Design review of a nanobody against an SH3b domain-containing protein

An aspartate on a loop of the target, an SH3b domain-containing protein, distinguished this site: all three complementarity-determining regions (CDRs) of the starting nanobody met it. The structures and binding effects described here were predicted computationally, and none is an experimental result.

Target sequence: MSLLAVLASGAQAVDYRSTARHGVIVYDAPADTASKRFILSANIPLEMLSEQGDWIRVRDRDGTLSWIKKSDVVARRYVQVSRMSAVHQAANKSSATIYKVERNVLLELLDSAGSGWLKVKHRDGPIGFIRIEDVWGA

Starting nanobody: QLQLVESGGGLVQAGGSMRLSCAASGSSDAPFTGWHRQAPGKQRELVAAINDFIIYEDDSVKGRFTISRDNTKNTVYLQMNSLKVEDTAVYYCARTRHLFLKPAYWGQGTQVTVSS

Predicted structure:
Amino acid sequence: MSLLAVLASGAQAVDYRSTARHGVIVYDAPADTASKRFILSANIPLEMLSEQGDWIRVRDRDGTLSWIKKSDVVARRYVQVSRMSAVHQAANKSSATIYKVERNVLLELLDSAGSGWLKVKHRDGPIGFIRIEDVWGA
Amino acid sequence: QLQLVESGGGLVQAGGSMRLSCAASGSSDAPFTGWHRQAPGKQRELVAAINDFIIYEDDSVKGRFTISRDNTKNTVYLQMNSLKVEDTAVYYCARTRHLFLKPAYWGQGTQVTVSS
């Protein structure tokens, strides 16, 4: 019996949430008395792994597992830029670059554009398209 | 009260290089610093812009001009290489809240003249 083979047997949709506000705390265990691990900024994407009461077990971009209050995440989606990357006019690699974004920048995920492209928006720039492999959280 | 002071302009031969500086004093809610240029008889046009997150360089100067910043000096630079006669213009430093929005604050401008 292989647990890895079972996990790969069907279509997999990774479930992401974002931190609701600045100053969100993540914990070592699902309890208010547990050790605090990190304080996170707003809009940080987290992979939702499981739920226990008012707590969600999450994985961050570095693969670190922790617990967060359910009230401290929202369904609104963000992605985080993995390396300095181009934001394009259209969802194809031959389309013109509108601007570049620095590594670690957060982009609002507006839509999946198919074929490995995401429709995104930075507060300070126009809507555009970025390659899915250039971000984390989608 | 935000003040913007450009420096570094002047006369240069085609193919040459020049670096413009934009020193800011005071504070602002406009995080983009942009370089705009106005050639004789033309409208002012955005050439490059930078903030903490985004770098923009117009297609007409891409590969030749590089925008950068030094946060410790509150200064933004425009490195201009492989200059062409058509780069001749008054160059203005400006601050805006959003890429491609009309700037809220302008410097006085610095003349760049590229001779053949």
């Amino acid at each position: 019996m292989s647990l890895l083979a079972v996990l790969a047997s069907g279509a997999q949709a990774v479930d992401y949430r974002s931190t609701a506000r600045h100053g969100v705390i993540v914990y070592d265990a699902p309890a208010d008395t547990a050790s605090k691990r990190f304080i996170l900024s707003a809009n940080i994407p987290l992979e939702m792994l499981s739920e226990q009461g008012d707590w969600i077990r999450v994985r961050d971009r570095d693969g670190t597992l922790s617990w967060i209050k359910k009230s401290d995440v929202v369904a609104r989606r963000y992605v985080q830029v993995s390396r300095m990357s181009a934001v394009h006019q259209a969802a194809n690699k031959s389309s013109a670059t509108i601007y570049k974004v620095e590594r670690n920048v957060l982009l609002e995920l507006l839509d999946s554009a198919g074929s490995g492209w995401l429709k995104v928006k930075h507060r300070d720039g126009p809507i555009g398209f970025i390659r899915i492999e250039d971000v984390w959280g989608a | 009260q935000l003040q913007l002071v450009e420096s570094g302009g002047g006369l240069v031969q085609a193919g040459g290089s020049m670096r413009l500086s934009c020193a800011a004093s005071g504070s602002s809610d406009a995080p983009f610093t942009g370089w705009h240029r106005q050639a004789p008889g033309k409208q002012r046009e955005l050439v490059a812009a930078i903030n903490d997150f985004i770098i923009y360089e117009d297609d007409s100067v891409k590969g030749r001009f590089t925008i950068s910043r030094d946060n410790t000096k509150n200064t933004v630079y425009l490195q201009m290489n492989s200059l062409k006669v058509e780069d001749t213009a008054v160059y203005y430093c400006a601050r805006t809240r959003h890429l491609f929005l009309k700037p809220a604050y302008w410097g006085q401008g610095t003349q760049v003249t590229v001779s053949s």

Residues are numbered sequentially along each chain, without an antibody scheme. The aspartate, target Asp124, lay near a strand running from target Ile98 to Val101. The binder's CDR2 followed that strand, with binder Ile55 making a backbone hydrogen bond to target Lys100, while binder Phe100 in CDR3 rested against target Ile98 and Pro126. Each round was compared with the parent sequence, meaning the best design up to that point.

Round 1. F53I replaced binder Phe53 in CDR2, which lay against target Val105 and His122 and shared a backbone hydrogen bond with target Glu102. The mutation was predicted to be harmful and was dropped. The variant could not be placed reliably on the target, so its contacts were unknown. Isoleucine branches at the beta carbon, next to the main chain, and may have crowded the backbone pairing.

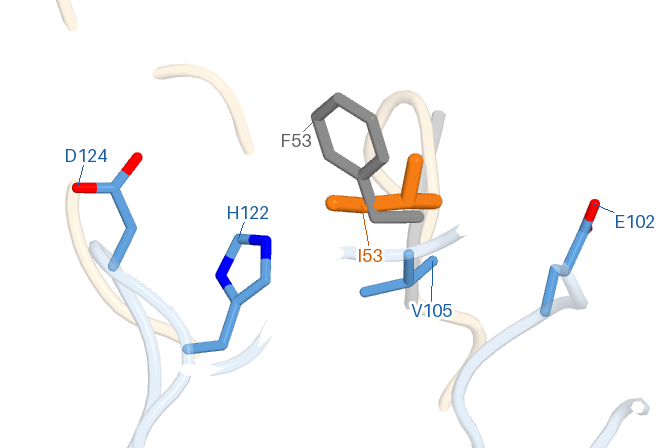
F53I is shown with the old side chain in gray, the new one in orange, and target Glu102, Val105, His122 and Asp124 in blue. In every panel, a dashed line is a polar contact in that particular model; the text counts only contacts that most of the models share.

Round 2. L99I altered binder Leu99 in CDR3, which touched target Tyr99 and Pro126 and was hydrogen-bonded, backbone to backbone, with target Asp124. The variant came out behind in the prediction, and leucine stayed. No dependable binding geometry emerged. Since the two residues are isomers, shape probably mattered here beyond hydrophobicity alone.

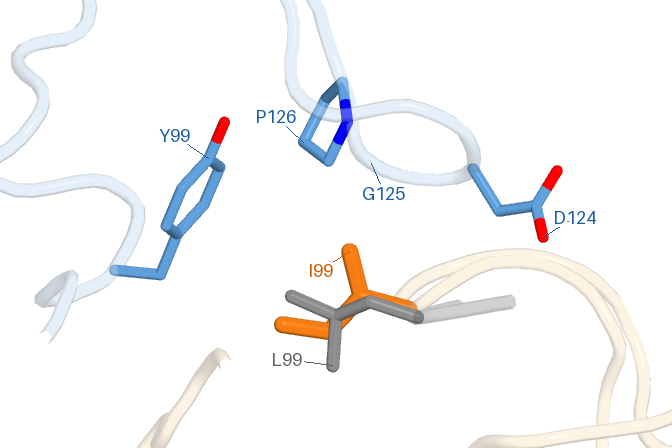
L99I is shown with target Tyr99, Asp124, Gly125 and Pro126.

Round 3. Y56W enlarged binder Tyr56, a CDR2 residue that only grazed target Ile98. The predicted effect was negative, leaving the parent sequence unchanged. The modelled complex was too uncertain to supply a cause, though the larger indole ring may have been hard to accommodate beside the strand.

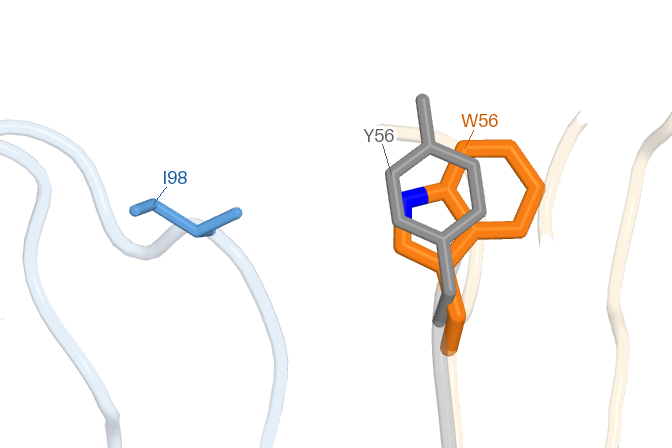
Y56W is shown beside target Ile98.

Round 4. F53A and Y56H changed CDR2 together. Binder Phe53 had contacted target Glu102, Val105 and His122, while binder Tyr56 had brushed target Ile98. The pair was predicted to be helpful and entered the parent sequence. Binder Ala53 kept the backbone bond and both packing partners, suggesting that these contacts did not require a ring. Binder His56 formed a hydrogen bond to the backbone of target Ile98, a role suited to an imidazole, which can donate or accept. Reduced bulk, the new bond or both could have contributed, as neither mutation was tried alone.

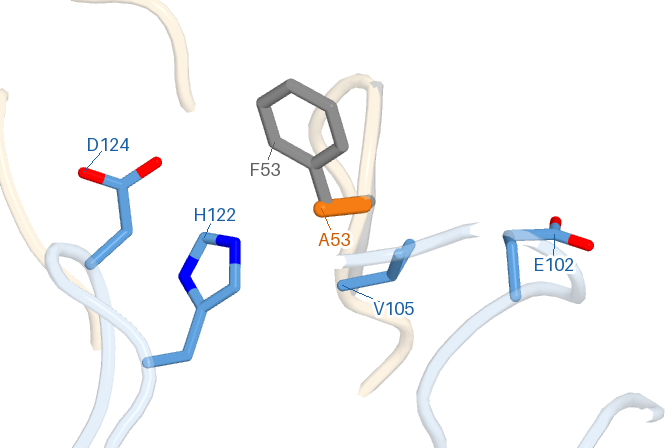
F53A is shown with target Glu102, Val105, His122 and Asp124.

Round 5. F32L replaced binder Phe32 in CDR1, whose ring pressed against target Asp124. Predicted affinity was much higher, and the mutation was carried forward. Binder Leu32 made only light contact with the aspartate. Elsewhere, binder Leu99 gained packing against target Pro126, a contact also seen in the starting design, and binder Lys62 lost a hydrogen bond to the backbone of target Thr97. Removing a bulky ring from beside the carboxylate may have let the target loop settle better against CDR3.

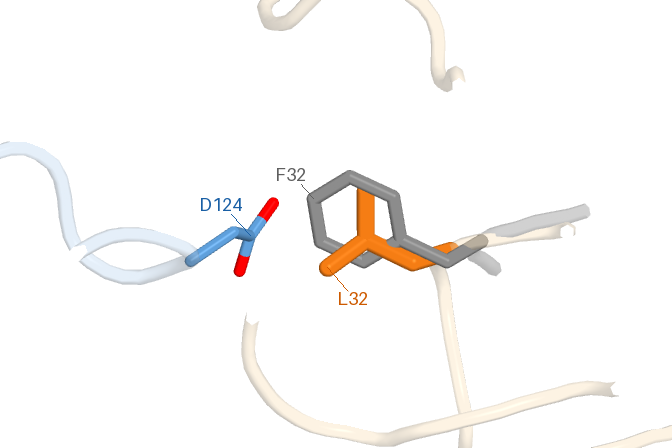
F32L is shown next to target Asp124.

Round 6. N51H and A53Y were combined in CDR2. Binder Asn51 had hydrogen-bonded to target Asp124, and binder Ala53 had met target Glu102, Val105 and His122. The variant came out far behind in the prediction, and neither mutation was kept. Its position on the target was unresolved. Histidine may have missed the geometry of the asparagine's bond, or tyrosine may have brought too much bulk, but the effects could not be separated.

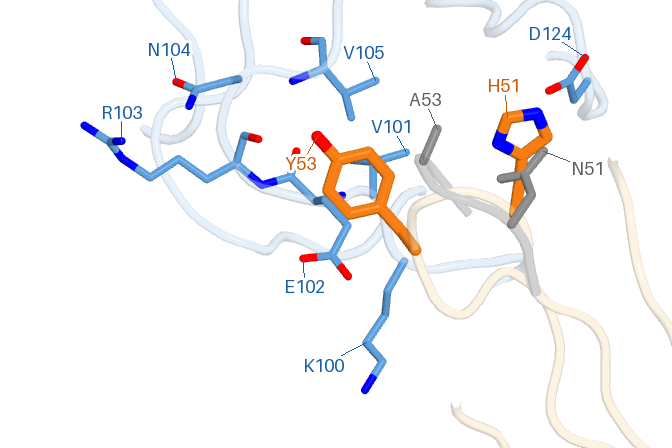
N51H and A53Y are laid onto the earlier design's pose, with target Lys100 through Val105 and Asp124.

Round 7. D52K reversed the charge of binder Asp52, a CDR2 residue in marginal contact with target Glu102. The predicted effect was positive, and lysine joined the parent sequence. Binder Lys52 touched the glutamate just as lightly, so direct contacts did not explain the gain. A plausible reason was electrostatic, with repulsion between two acidic residues giving way to attraction over a distance.

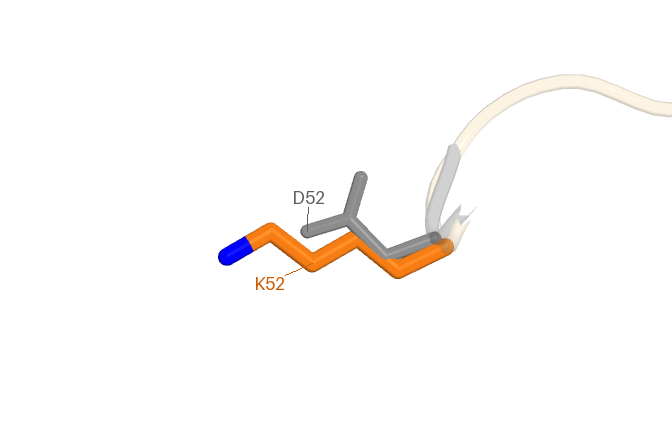
D52K is shown with no target residue close enough to be drawn.

Round 8. H98F changed binder His98 in CDR3. Initially bonded to the backbone of target Arg123, it now lay along target Asp124, Gly125 and Pro126 and hydrogen-bonded to the glycine's backbone. The mutation was predicted to be very harmful and was discarded. No trustworthy arrangement of the complex was obtained. Phenylalanine retains a flat ring but lacks the nitrogens, so the loss of hydrogen bonding to the loop was a likely cause.

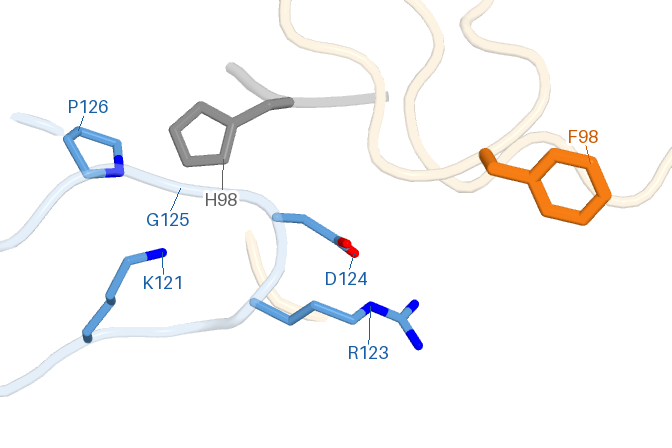
H98F is laid onto the earlier design's pose, with target Lys121, Arg123, Asp124, Gly125 and Pro126.

Round 9. P31Q and L32Y altered neighbours in CDR1. Binder Pro31 had skimmed target Arg123 and Asp124, and binder Leu32 had just reached the same aspartate. Predicted affinity was much lower, so the parent sequence stood. The new contacts could not be established. Tyrosine may have restored aromatic crowding, and removing proline may have loosened CDR1, but neither could be blamed individually.

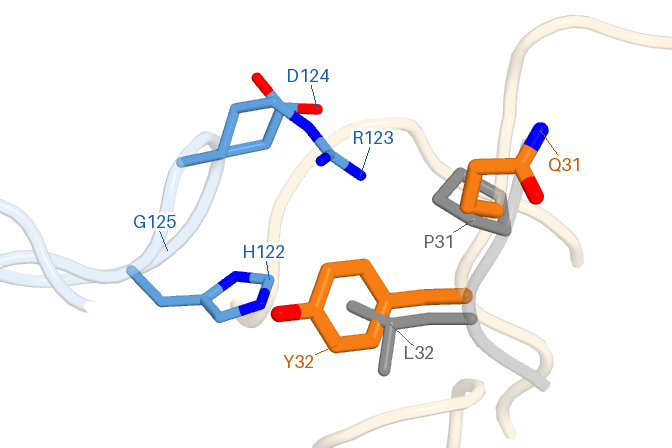
P31Q and L32Y are shown with target His122, Arg123, Asp124 and Gly125.

Round 10. A53T added a hydroxyl and a methyl group to binder Ala53, which sat against target Val105 and His122 and paired with the backbone of target Glu102. The predicted effect was strongly negative, and alanine was retained. Binder Thr53 preserved these contacts and even added a hydrogen bond to target His122, so the contacts did not account for the result. Threonine shares beta branching with the isoleucine of round 1, which suggested that this shape suited the position poorly.

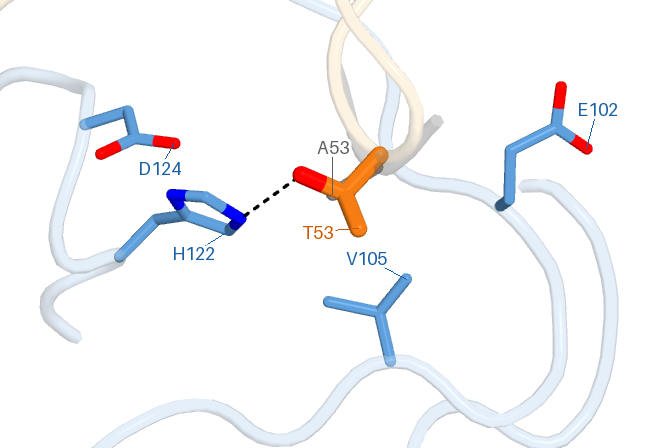
A53T is shown with target Glu102, Val105, His122 and Asp124.

Round 11. I54V shortened binder Ile54 in CDR2, which nestled among target Tyr99, His122 and Asp124. In the prediction the variant came out far behind, and it was set aside. Binder Val54 still met the tyrosine and histidine but no longer packed against the aspartate. Isoleucine's extra carbon apparently helped it span the space between the target's strand and loop.

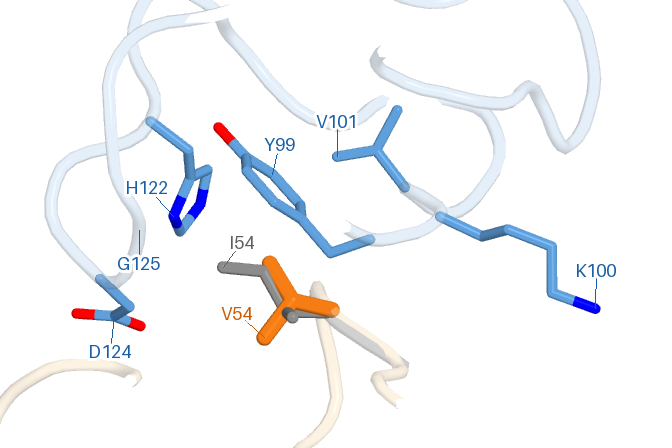
I54V is shown with target Tyr99, Lys100, Val101, His122, Asp124 and Gly125.

Round 12. I54N put a polar amide where binder Ile54 contacted target Tyr99, His122 and Asp124. It was predicted to be highly harmful, and isoleucine remained. The variant had no credible docked position. An amide is costly to remove from water and was probably a poor substitute for hydrocarbon against the two target rings.

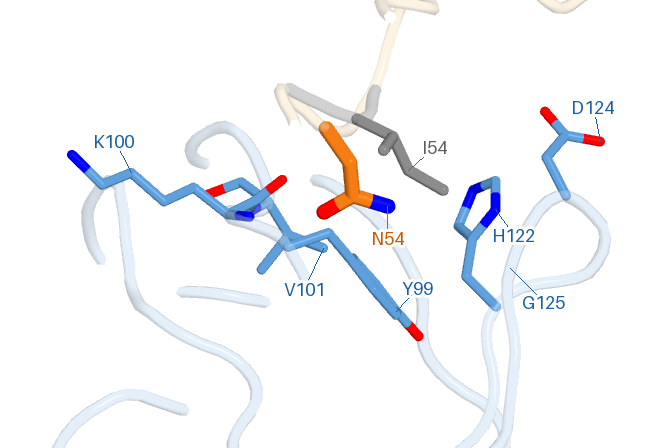
I54N is laid onto the earlier design's pose, with target Tyr99, Lys100, Val101, His122, Asp124 and Gly125.

Round 13. L32W introduced an indole in place of binder Leu32, which lightly touched target Asp124. Predicted affinity was far lower, and the mutation was rejected. Although the binding mode was uncertain, the result agreed with round 5 in suggesting that aromatic bulk fitted badly here.

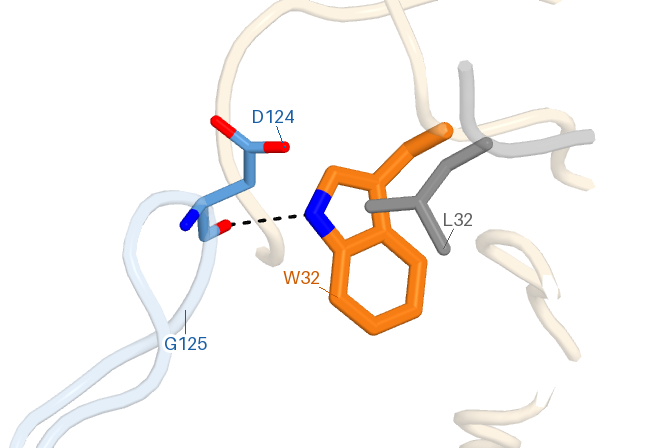
L32W is shown with target Asp124 and Gly125.

Round 14. L99V trimmed binder Leu99, which rested on target Tyr99 and Pro126 and held a main-chain hydrogen bond with target Asp124. The predicted effect was large and negative, so leucine was kept. The structure was too doubtful to assign contacts. Together with round 2, the result suggested that the position needed leucine's reach and its branch point farther from the backbone.

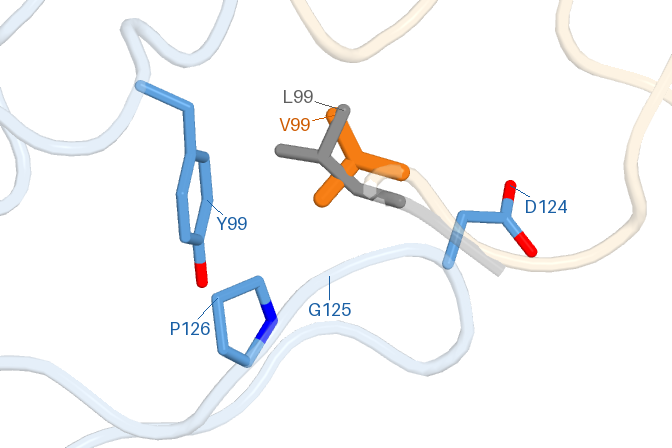
L99V is shown with target Tyr99, Asp124, Gly125 and Pro126.

Round 15. L32V reduced the size of binder Leu32, at the fringe of target Asp124. The variant came out behind in the prediction and was not adopted. Binder Val32 made similarly faint contact, leaving no clear explanation at the interface. Leucine may have filled the space among the binder's own loops better than valine, without the crowding of a ring.

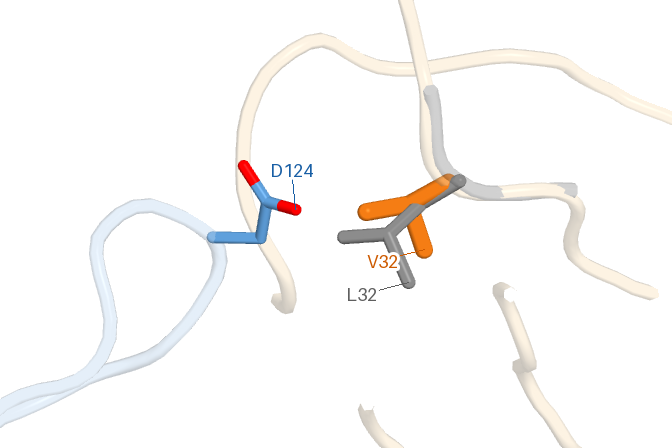
L32V is shown next to target Asp124.

The best design overall emerged from round 7 and carried F32L, D52K, F53A and Y56H. It came out far ahead of the starting nanobody in the prediction, and its interface was modelled with moderate confidence.

Final nanobody: QLQLVESGGGLVQAGGSMRLSCAASGSSDAPLTGWHRQAPGKQRELVAAINKAIIHEDDSVKGRFTISRDNTKNTVYLQMNSLKVEDTAVYYCARTRHLFLKPAYWGQGTQVTVSS

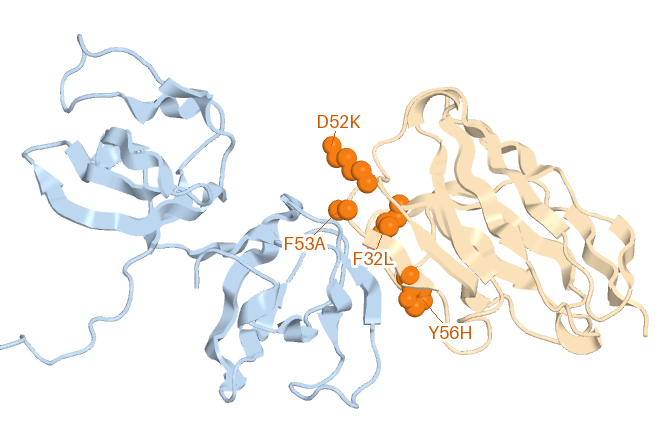
The whole final complex is shown with the target in pale blue, the binder in pale orange, and side chains that differ from the start as orange spheres.

The predictions favored a binder that followed the target's strand with CDR2 and covered the Asp124 loop with CDR3. Backbone hydrogen bonds joined binder Ala53, Ile55 and Leu99 to target Glu102, Lys100 and Asp124, respectively. Hydrophobic packing called for specific shapes on the binder, with isoleucine at 54 and leucine at 99 both meeting target Tyr99. Binder position 98 favored histidine, a ring able to hydrogen-bond to the loop's backbone. Binder Asn51 bonded to target Asp124, binder Ile55 leaned on target Met84, and binder Phe100 covered target Ile98 and Pro126, though their individual contributions were untested.

Around this core, the predictions preferred leucine at binder position 32, lysine over aspartate at 52 near target Glu102, and a small alanine at 53 together with a hydrogen-bonding histidine at 56. The binder choices they disfavored were aromatic rings or valine at 32, beta-branched residues at 53 or 99, a shorter or polar side chain at 54, tryptophan at 56 and phenylalanine at 98.